# A nanobody against a Pseudomonas YbjN domain

The target is a YbjN domain-containing protein from Pseudomonas.

Target sequence: MSIKKKKFRSLLASLNYDIDEVEDGVIYFKSENFIYRLIFEGGNNGFVGFGFSVAIDEVDNNVGQQEVERYINSTYKIMKCFYDDAGLVLSCEGFAINDEEFIRLAKFSVASMSYAYAELCEKFPSAV

Starting nanobody, numbered sequentially along the chain: QVQLVESGGGLVQAGGSLRLSCAASGRSVSNRIIGWFRQAQGKEREFVATIVMEPGITYYTNSVKGRFTISRDDATNTVYLQMNSLKPEDTAIYYCAAAKGPRVDDSREVEAVNYWGQGTQVTVSS

Computed backbone of the complex, before any changes:
């Protein structure tokens, strides 16, 4: 396990996030019964991404999905929202070159994605 | 739509083994929580085991821990339930189930299941 992966695992644990599964370049963890992923690209640039995915049951709801994408992408900071073959994706990405920046980004990302999901369930129930 | 096709049920003597398969296809399978529920005659459908498809985290009801193993094949989105040391009380119709996620605790509740397979009978004789 790389030094960077060991560091990130330790930092996530210090936030009381439960580490579930560790793969090359990705750490899965739980907070309040939701599964998140931390994606790090390796190297020394400090770029990391926090992700959250939701399976989609509705077929051919392209209009509602475009509205969700527009809403999240224009309303939330540092968050991307898109649909792929696997469903709805929320992603918070940024640079974190030290532990304090990582912790701040992790807490903000987890809180923002969980809040956004709850809001989408309320405002766009047919698209989530 | 998600389609779930079970196979592998049958009659087996107590102490024996069976392997159930669930071929999952359709939208968003990789983001789902897939698993097995069972329903004995005259009883309510109950949780047996689930796997979070990404990254493969597993959960089991207490009565099957150590005897049953749930697993997946990433290439085919097929979920397996290896059932060892079978007991007559394991006799039931076994249903493959898919839940939306992302909330893991909901995946162990009948009410959170979005799609069901047709079921496969497992009969364990004494």
């Amino acid at each position: 396990m790389s030094i960077k992966k060991k560091k990130f695992r330790s930092l996530l644990a210090s936030l009381n996030y439960d580490i579930d599964e560790v793969e090359d370049g990705v750490i899965y963890f739980k907070s309040e019964n939701f599964i998140y992923r931390l994606i790090f690209e390796g190297g020394n640039n400090g770029f990391v991404g926090f992700g959250f995915s939701v399976a989609i049951d509705e077929v051919d709801n392209n209009v509602g999905q475009q509205e969700v994408e527009r809403y999240i992408n224009s309303t939330y900071k540092i968050m991307k929202c898109f649909y792929d073959d696997a469903g709805l994706v929320l992603s918070c990405e940024g640079f974190a070159i030290n532990d304090e920046e990582f912790i701040r980004l992790a807490k903000f990302s987890v809180a923002s994605m969980s809040y956004a999901y709850a809001e989408l369930c309320e405002k766009f129930p047919s698209a989530v | 739509q998600v389609q779930l096709v079970e196979s592998g049920g049958g009659l087996v003597q107590a102490g024996g083994s069976l392997r159930l398969s669930c071929a999952a296809s359709g939208r968003s399978v990789s983001n789902r929580i897939i698993g097995w529920f069972r329903q004995a005659q005259g009883k309510e459908r109950e949780f047996v085991a689930t796997i979070v498809m990404e990254p493969g985290i597993t959960y089991y009801t207490n009565s099957v821990k150590g005897r049953f193993t749930i697993s997946r094949d990433d290439a085919t989105n097929t979920v397996y339930l290896q059932m060892n040391s079978l007991k007559p009380e394991d006799t039931a119709i076994y249903y493959c189930a898919a839940a939306k996620g992302p909330r893991v605790d909901d995946s162990r509740e009948v009410e959170a299941v979005n799609y069901w397979g047709q079921g496969t009978q497992v009969t364990v004789s004494s």

All structures and changes in binding described here are a computational model's predictions, not measurements.

## Around the three binding loops

Q: Step 1 makes S28M in the binder's CDR1. How does it fare?

A: It ranks far below the starting design. Ser28 rests against target Ala55 and hydrogen-bonds to the backbone of Ile56 and Ala86, whereas the methionine variant cannot be placed reliably. The site probably needs a small polar side chain, and methionine is long and has no hydroxyl.

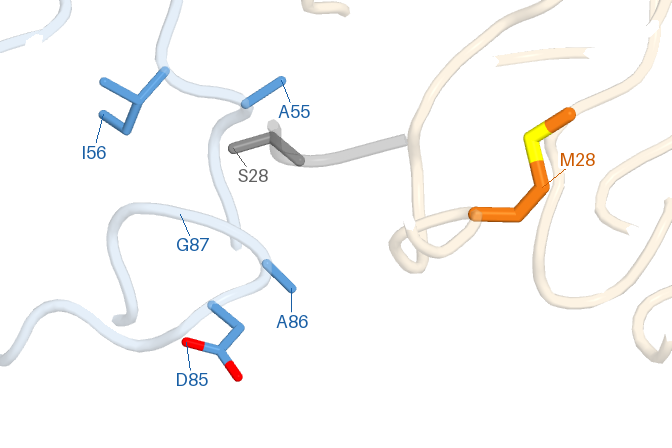
S28M laid onto the earlier pose near target Ala55, Ile56 and Ala86, with the old side chain gray, the new one orange and target residues blue. Each close-up shows one of several predicted models, with close polar atoms joined by dashes; some don't hold up in repeat predictions, and the text doesn't count them.

Q: Step 2 tries Y59W in CDR2. What follows?

A: The substitution is predicted to be harmful. Binder Tyr59 hydrogen-bonds to target Lys30, and with tryptophan the binding mode becomes uncertain. The larger ring likely cannot replace a hydroxyl that can accept a hydrogen bond from lysine.

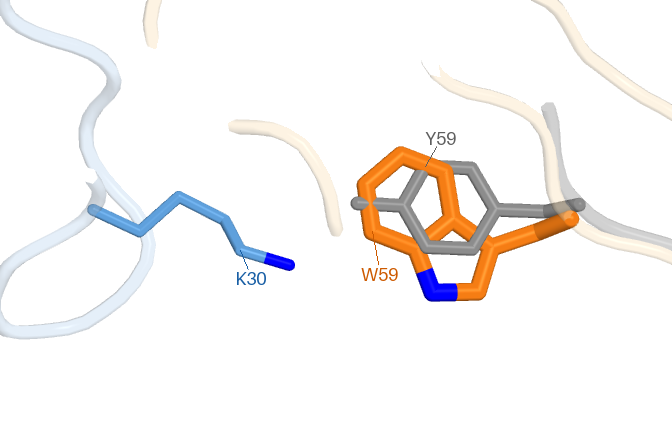
Y59W beside target Lys30.

Q: What about step 3, N114Y in CDR3?

A: It comes out behind in the prediction. Binder Asn114 has no consistent contact with the target, yet the tyrosine variant lacks a dependable pose. The contacts do not explain the loss.

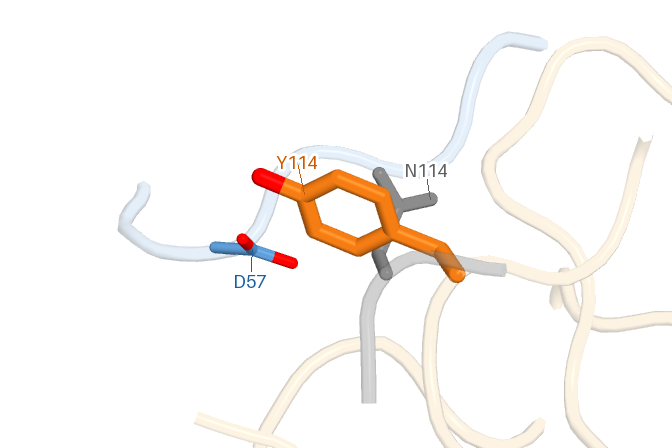
N114Y with target Asp57.

Q: Step 4 brings S30R to CDR1. Where does it rank?

A: It ranks higher and becomes the running best. Binder Ser30 only grazes target Ala86, while arginine lies against that residue and forms salt bridges with Asp84 and Asp85. A positive charge plausibly suits this acidic turn.

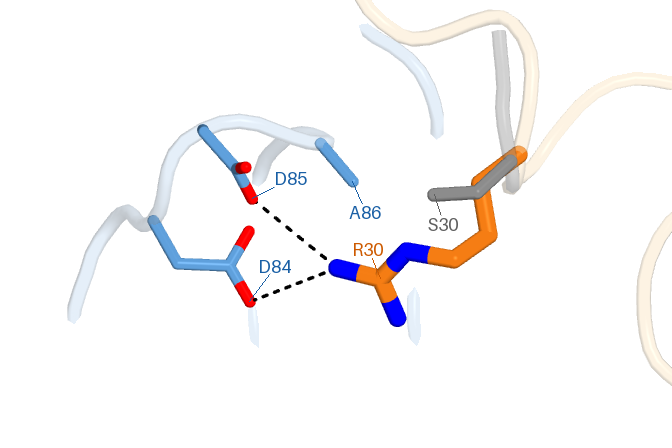
S30R with target Asp84, Asp85 and Ala86.

## The loop centres and their partners

Q: Step 5 combines P55D and G56L in CDR2 with G101H and Y115H in CDR3. What is the result?

A: The modelled interface deteriorates sharply. In the running best, Pro55 sits against target Glu21 and Tyr28, Gly56 brushes Glu21, Gly101 brushes Tyr117, and Tyr115 hydrogen-bonds to Asp57. No trustworthy pose remains. Aspartate may be repelled by the acidic strand, and larger residues may not fit where the glycines sit, but no single substitution can be blamed.

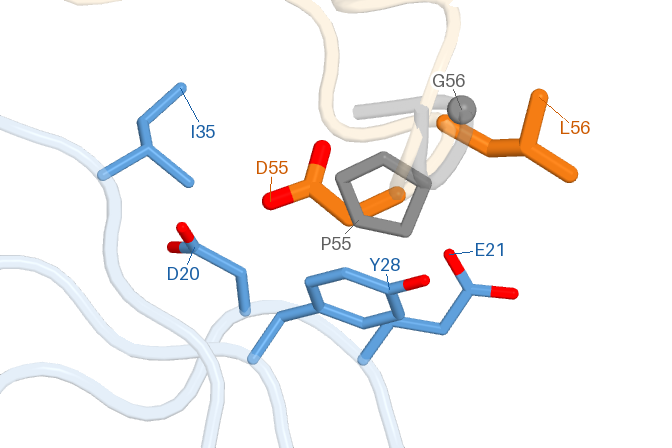
P55D and G56L near target Asp20, Glu21 and Tyr28.

Q: How does R103Q in CDR3 do in step 6?

A: It is inferior by the score. Glutamine leans on target Phe34 just as arginine does. Elsewhere, binder Lys100 gains contact with target Val54, and binder Arg108 approaches the similarly charged target Lys30. That repulsion may contribute, though the contact at position 103 explains nothing.

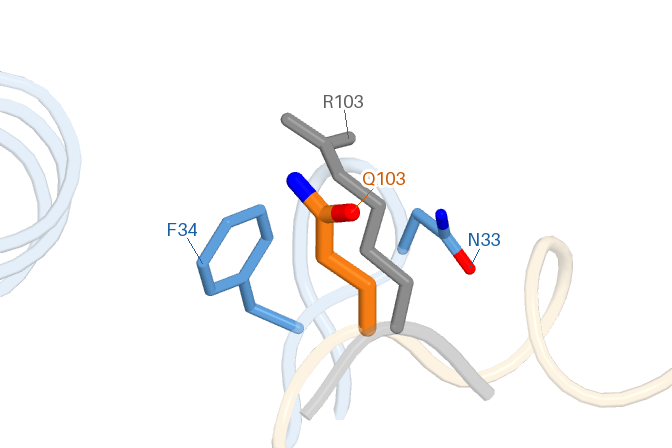
R103Q beside target Asn33 and Phe34.

Q: Step 7 makes R32Y in CDR1. What happens?

A: It falls far behind in the prediction. Binder Arg32 lies against target Ala55, hydrogen-bonds to the backbone of Ile56 and forms a salt bridge with Asp57. The tyrosine variant finds no convincing placement, probably because a rigid, neutral ring cannot supply arginine's charge and flexible reach.

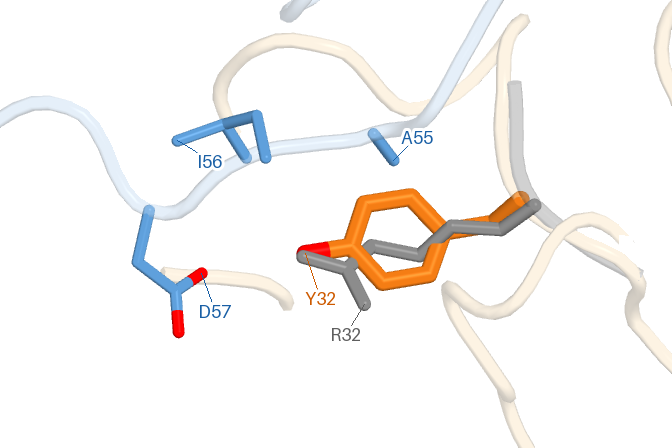
R32Y with target Ala55, Ile56 and Asp57.

Q: And step 8, D105N in CDR3?

A: It ranks lower than the running best. Both residues touch target Asn33 and share a backbone hydrogen bond with it. The side chain loses its charge at almost constant size, but the unchanged contacts leave the result unexplained.

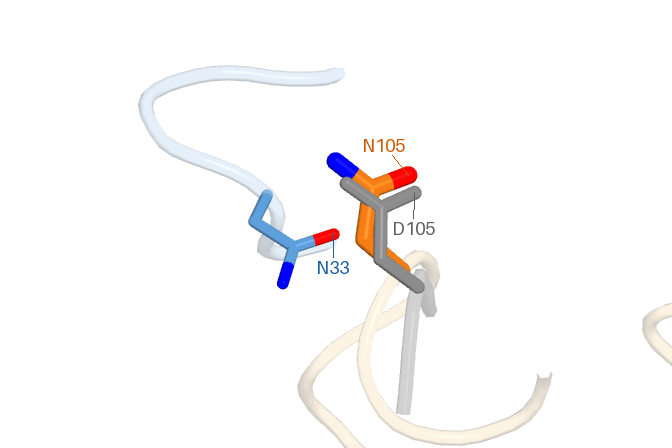
D105N beside target Asn33.

Q: Step 9 tests N31D in CDR1. What does the model make of it?

A: It is predicted to be very harmful. Binder Asn31 nestles among target Val54, Ala55 and Ala86, hydrogen-bonding to the Ala86 backbone. With aspartate the pose is unreliable. The likely reason is that an amide can donate a hydrogen bond, while a carboxylate cannot and also brings negative charge toward an acidic region.

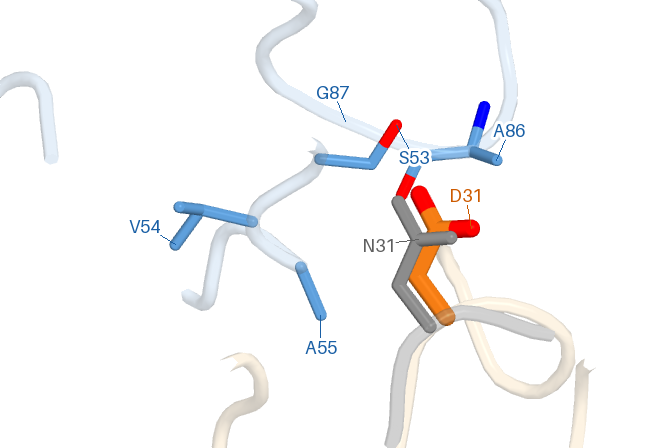
N31D among target Val54, Ala55 and Ala86.

## CDR2 and the target's strands

Q: What comes of step 10, I57G in CDR2?

A: The design ranks much lower. Binder Ile57 presses against target Asp20, which glycine hardly reaches, and binder Asn31 loses contact with target Val54. In this version of the loop, removing the side chain seems to cost packing and may loosen the backbone.

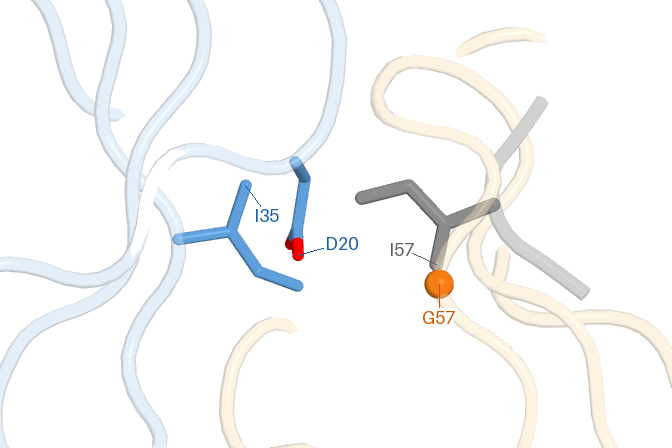
I57G with target Asp20 and Ile35.

Q: Step 11 joins P55S and I57G in CDR2 with R103Q and D105N in CDR3. How does the combination fare?

A: It comes out ahead in the prediction, and all four substitutions enter the running best. Where Pro55 meets target Glu21 and Tyr28, Ser55 lies against Asp20 and Tyr28 and hydrogen-bonds to Asp20. Gly57 still only skims Asp20, Gln103 stays on Phe34, and Asn105 hydrogen-bonds to Asn33.

The changes spread further. Binder Glu54 gains a salt bridge with target Arg37, and binder Pro102 forms a backbone-to-backbone hydrogen bond with target Ile35. Binder Ser28 trades its bonds to the Ile56 and Ala86 backbones for one to Asp57, while Asn31 leaves Val54.

I57G, R103Q and D105N each rank lower alone, so their effects appear to depend on context. Perhaps serine and glycine let CDR2 settle differently, but P55S is never tested alone and cannot take the credit.

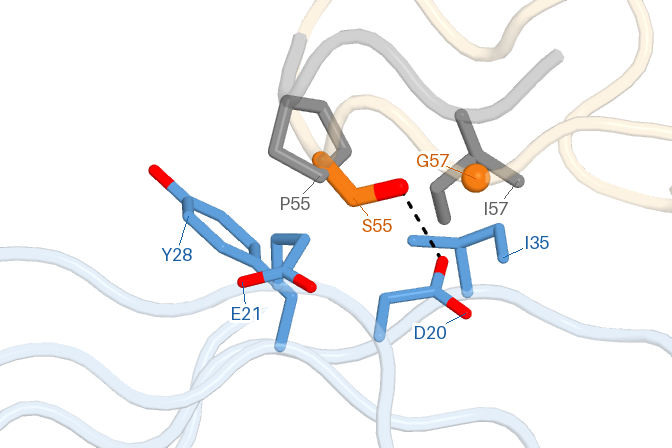
P55S and I57G near target Asp20, Glu21 and Tyr28.

Q: Step 12 makes V52I in CDR2. What is the effect?

A: The modelled interface improves, and this design takes over as the running best. Valine and isoleucine both rest on target Ile35. No new partner appears, so the extra carbon presumably makes an existing hydrophobic contact snugger.

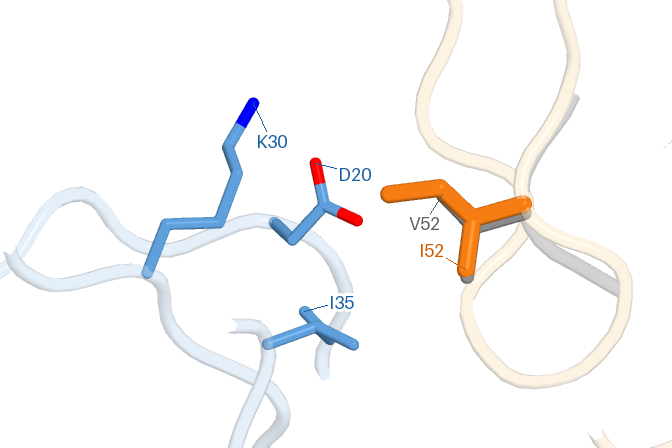
V52I with target Ile35, Asp20 and Lys30.

## Across the binding face

Q: Step 13 puts G101F into CDR3. How does it compare?

A: It is far inferior by the score. Binder Gly101 passes lightly over target Ser53, Val54, Ala55 and Tyr117. Phenylalanine settles against Tyr117 and binder Asn105 gains a hydrogen bond to Asn33, but binder Pro102 and Val104 lose their packing against Val54 and Asn33, respectively. The ring seems to push the loop out of place, which may also be true of histidine in step 5.

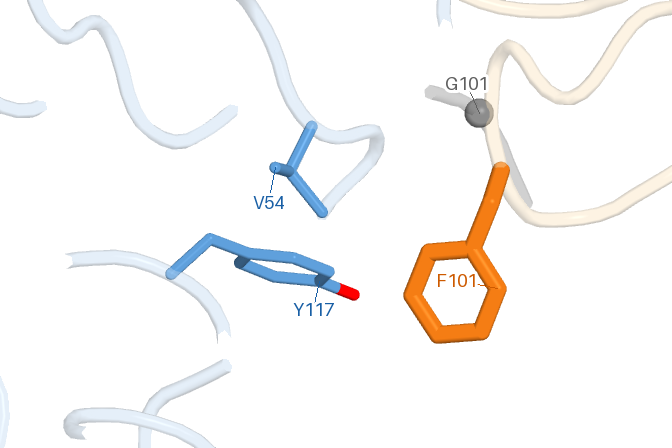
G101F with target Val54 and Tyr117.

Q: What does N31L in CDR1 do in step 14?

A: The prediction drops steeply. Binder Asn31 touches target Ala55 and Ala86 and still bonds to the Ala86 backbone, while the leucine variant has no well-defined pose. Leucine and aspartate both roughly resemble asparagine in shape, and both lack its side-chain donor, which suggests that the amide matters.

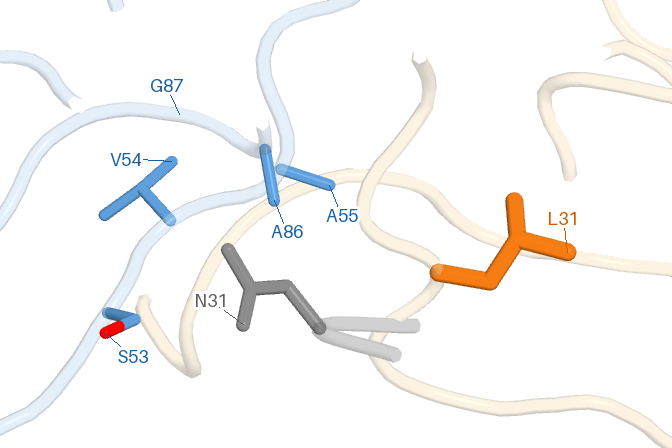
N31L laid onto the earlier pose near target Val54, Ala55 and Ala86.

Q: Step 15 swaps R30K in CDR1. Where does it land?

A: It is predicted to be harmless, ranking about level, and the running best keeps arginine. Binder Arg30 forms salt bridges with target Asp84 and Asp85 and touches Ala86, whereas lysine holds no lasting contact. The gain in step 4 may therefore owe more to positive charge near the acidic turn than to particular salt bridges.

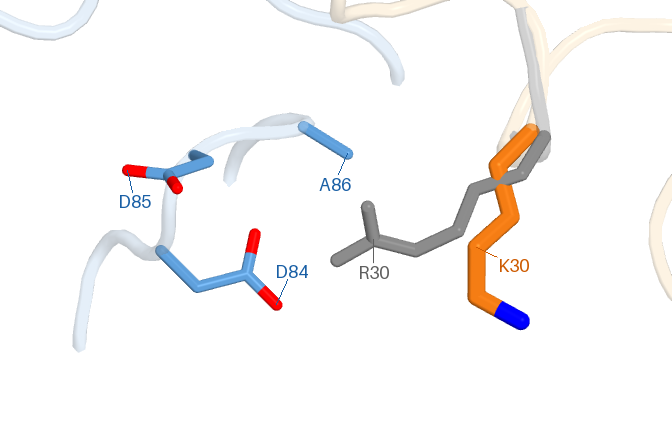
R30K with target Asp84, Asp85 and Ala86.

Q: Step 16 combines R32Y in CDR1 with I52V, E54R and G57I in CDR2. What is the outcome?

A: The variant ranks far lower and is not kept. In the running best, Arg32 touches target Ala55 and pairs with Asp57, and Ile52 rests on Ile35. Glu54 lies against Tyr28 and pairs with Arg37, and Gly57 shares a backbone hydrogen bond with Asp20. The variant cannot be positioned with confidence. R32Y is harmful alone in step 7, I52V undoes step 12, and E54R would set like charges together, but their separate shares are unknown.

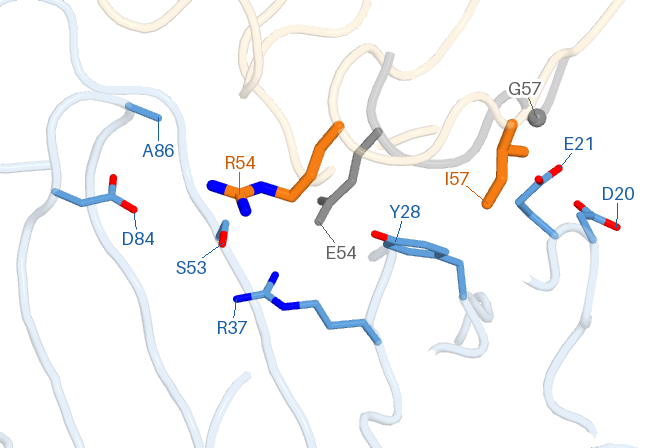
E54R and G57I near target Asp20, Tyr28 and Arg37.

## The whole interface

The overall best is the design from step 12, carrying S30R, V52I, P55S, I57G, R103Q and D105N. It ranks far above the start, and its predicted interface is confident.

Final sequence: QVQLVESGGGLVQAGGSLRLSCAASGRSVRNRIIGWFRQAQGKEREFVATIIMESGGTYYTNSVKGRFTISRDDATNTVYLQMNSLKPEDTAIYYCAAAKGPQVNDSREVEAVNYWGQGTQVTVSS

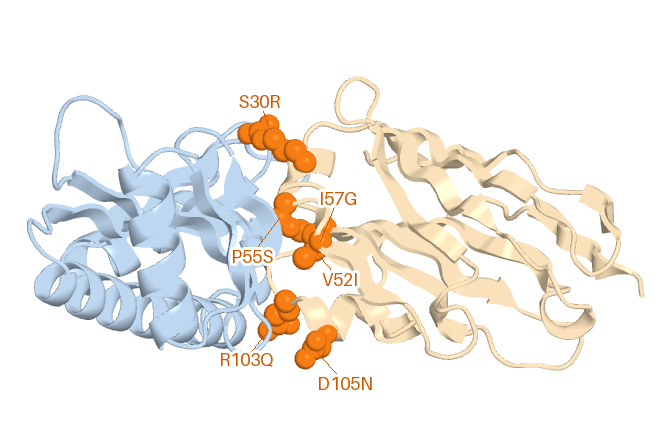
The final complex, with the target pale blue, the binder pale orange and side chains that differ from the start as orange spheres.

In CDR1, the predictions favor a small polar residue at 28, the asparagine amide at 31 and arginine at 32, arranged around target Ala55, Asp57 and Ala86. Position 30 prefers a positive charge near target Asp84 and Asp85, with arginine and lysine scoring alike.

In CDR2, they favor isoleucine at 52 against target Ile35 and tyrosine over tryptophan at 59. The best model also pairs Glu54 with target Arg37. Ser55 and Gly57 meet target Asp20, but are supported only as a set with Gln103 and Asn105.

In CDR3, glycine at 101 appears to let Pro102 reach target Phe34, Phe52, Val54 and Tyr117, while the backbones of Pro102 and Val104 bond to target Ile35 and Asn33. Binder Tyr115 adds a hydrogen bond to target Asp57.

The predictions argue against bulk at binder positions 28, 101 and 114, against losing the amide at 31 or the charge at 32, and against assuming that a substitution behaves the same alone and in combination.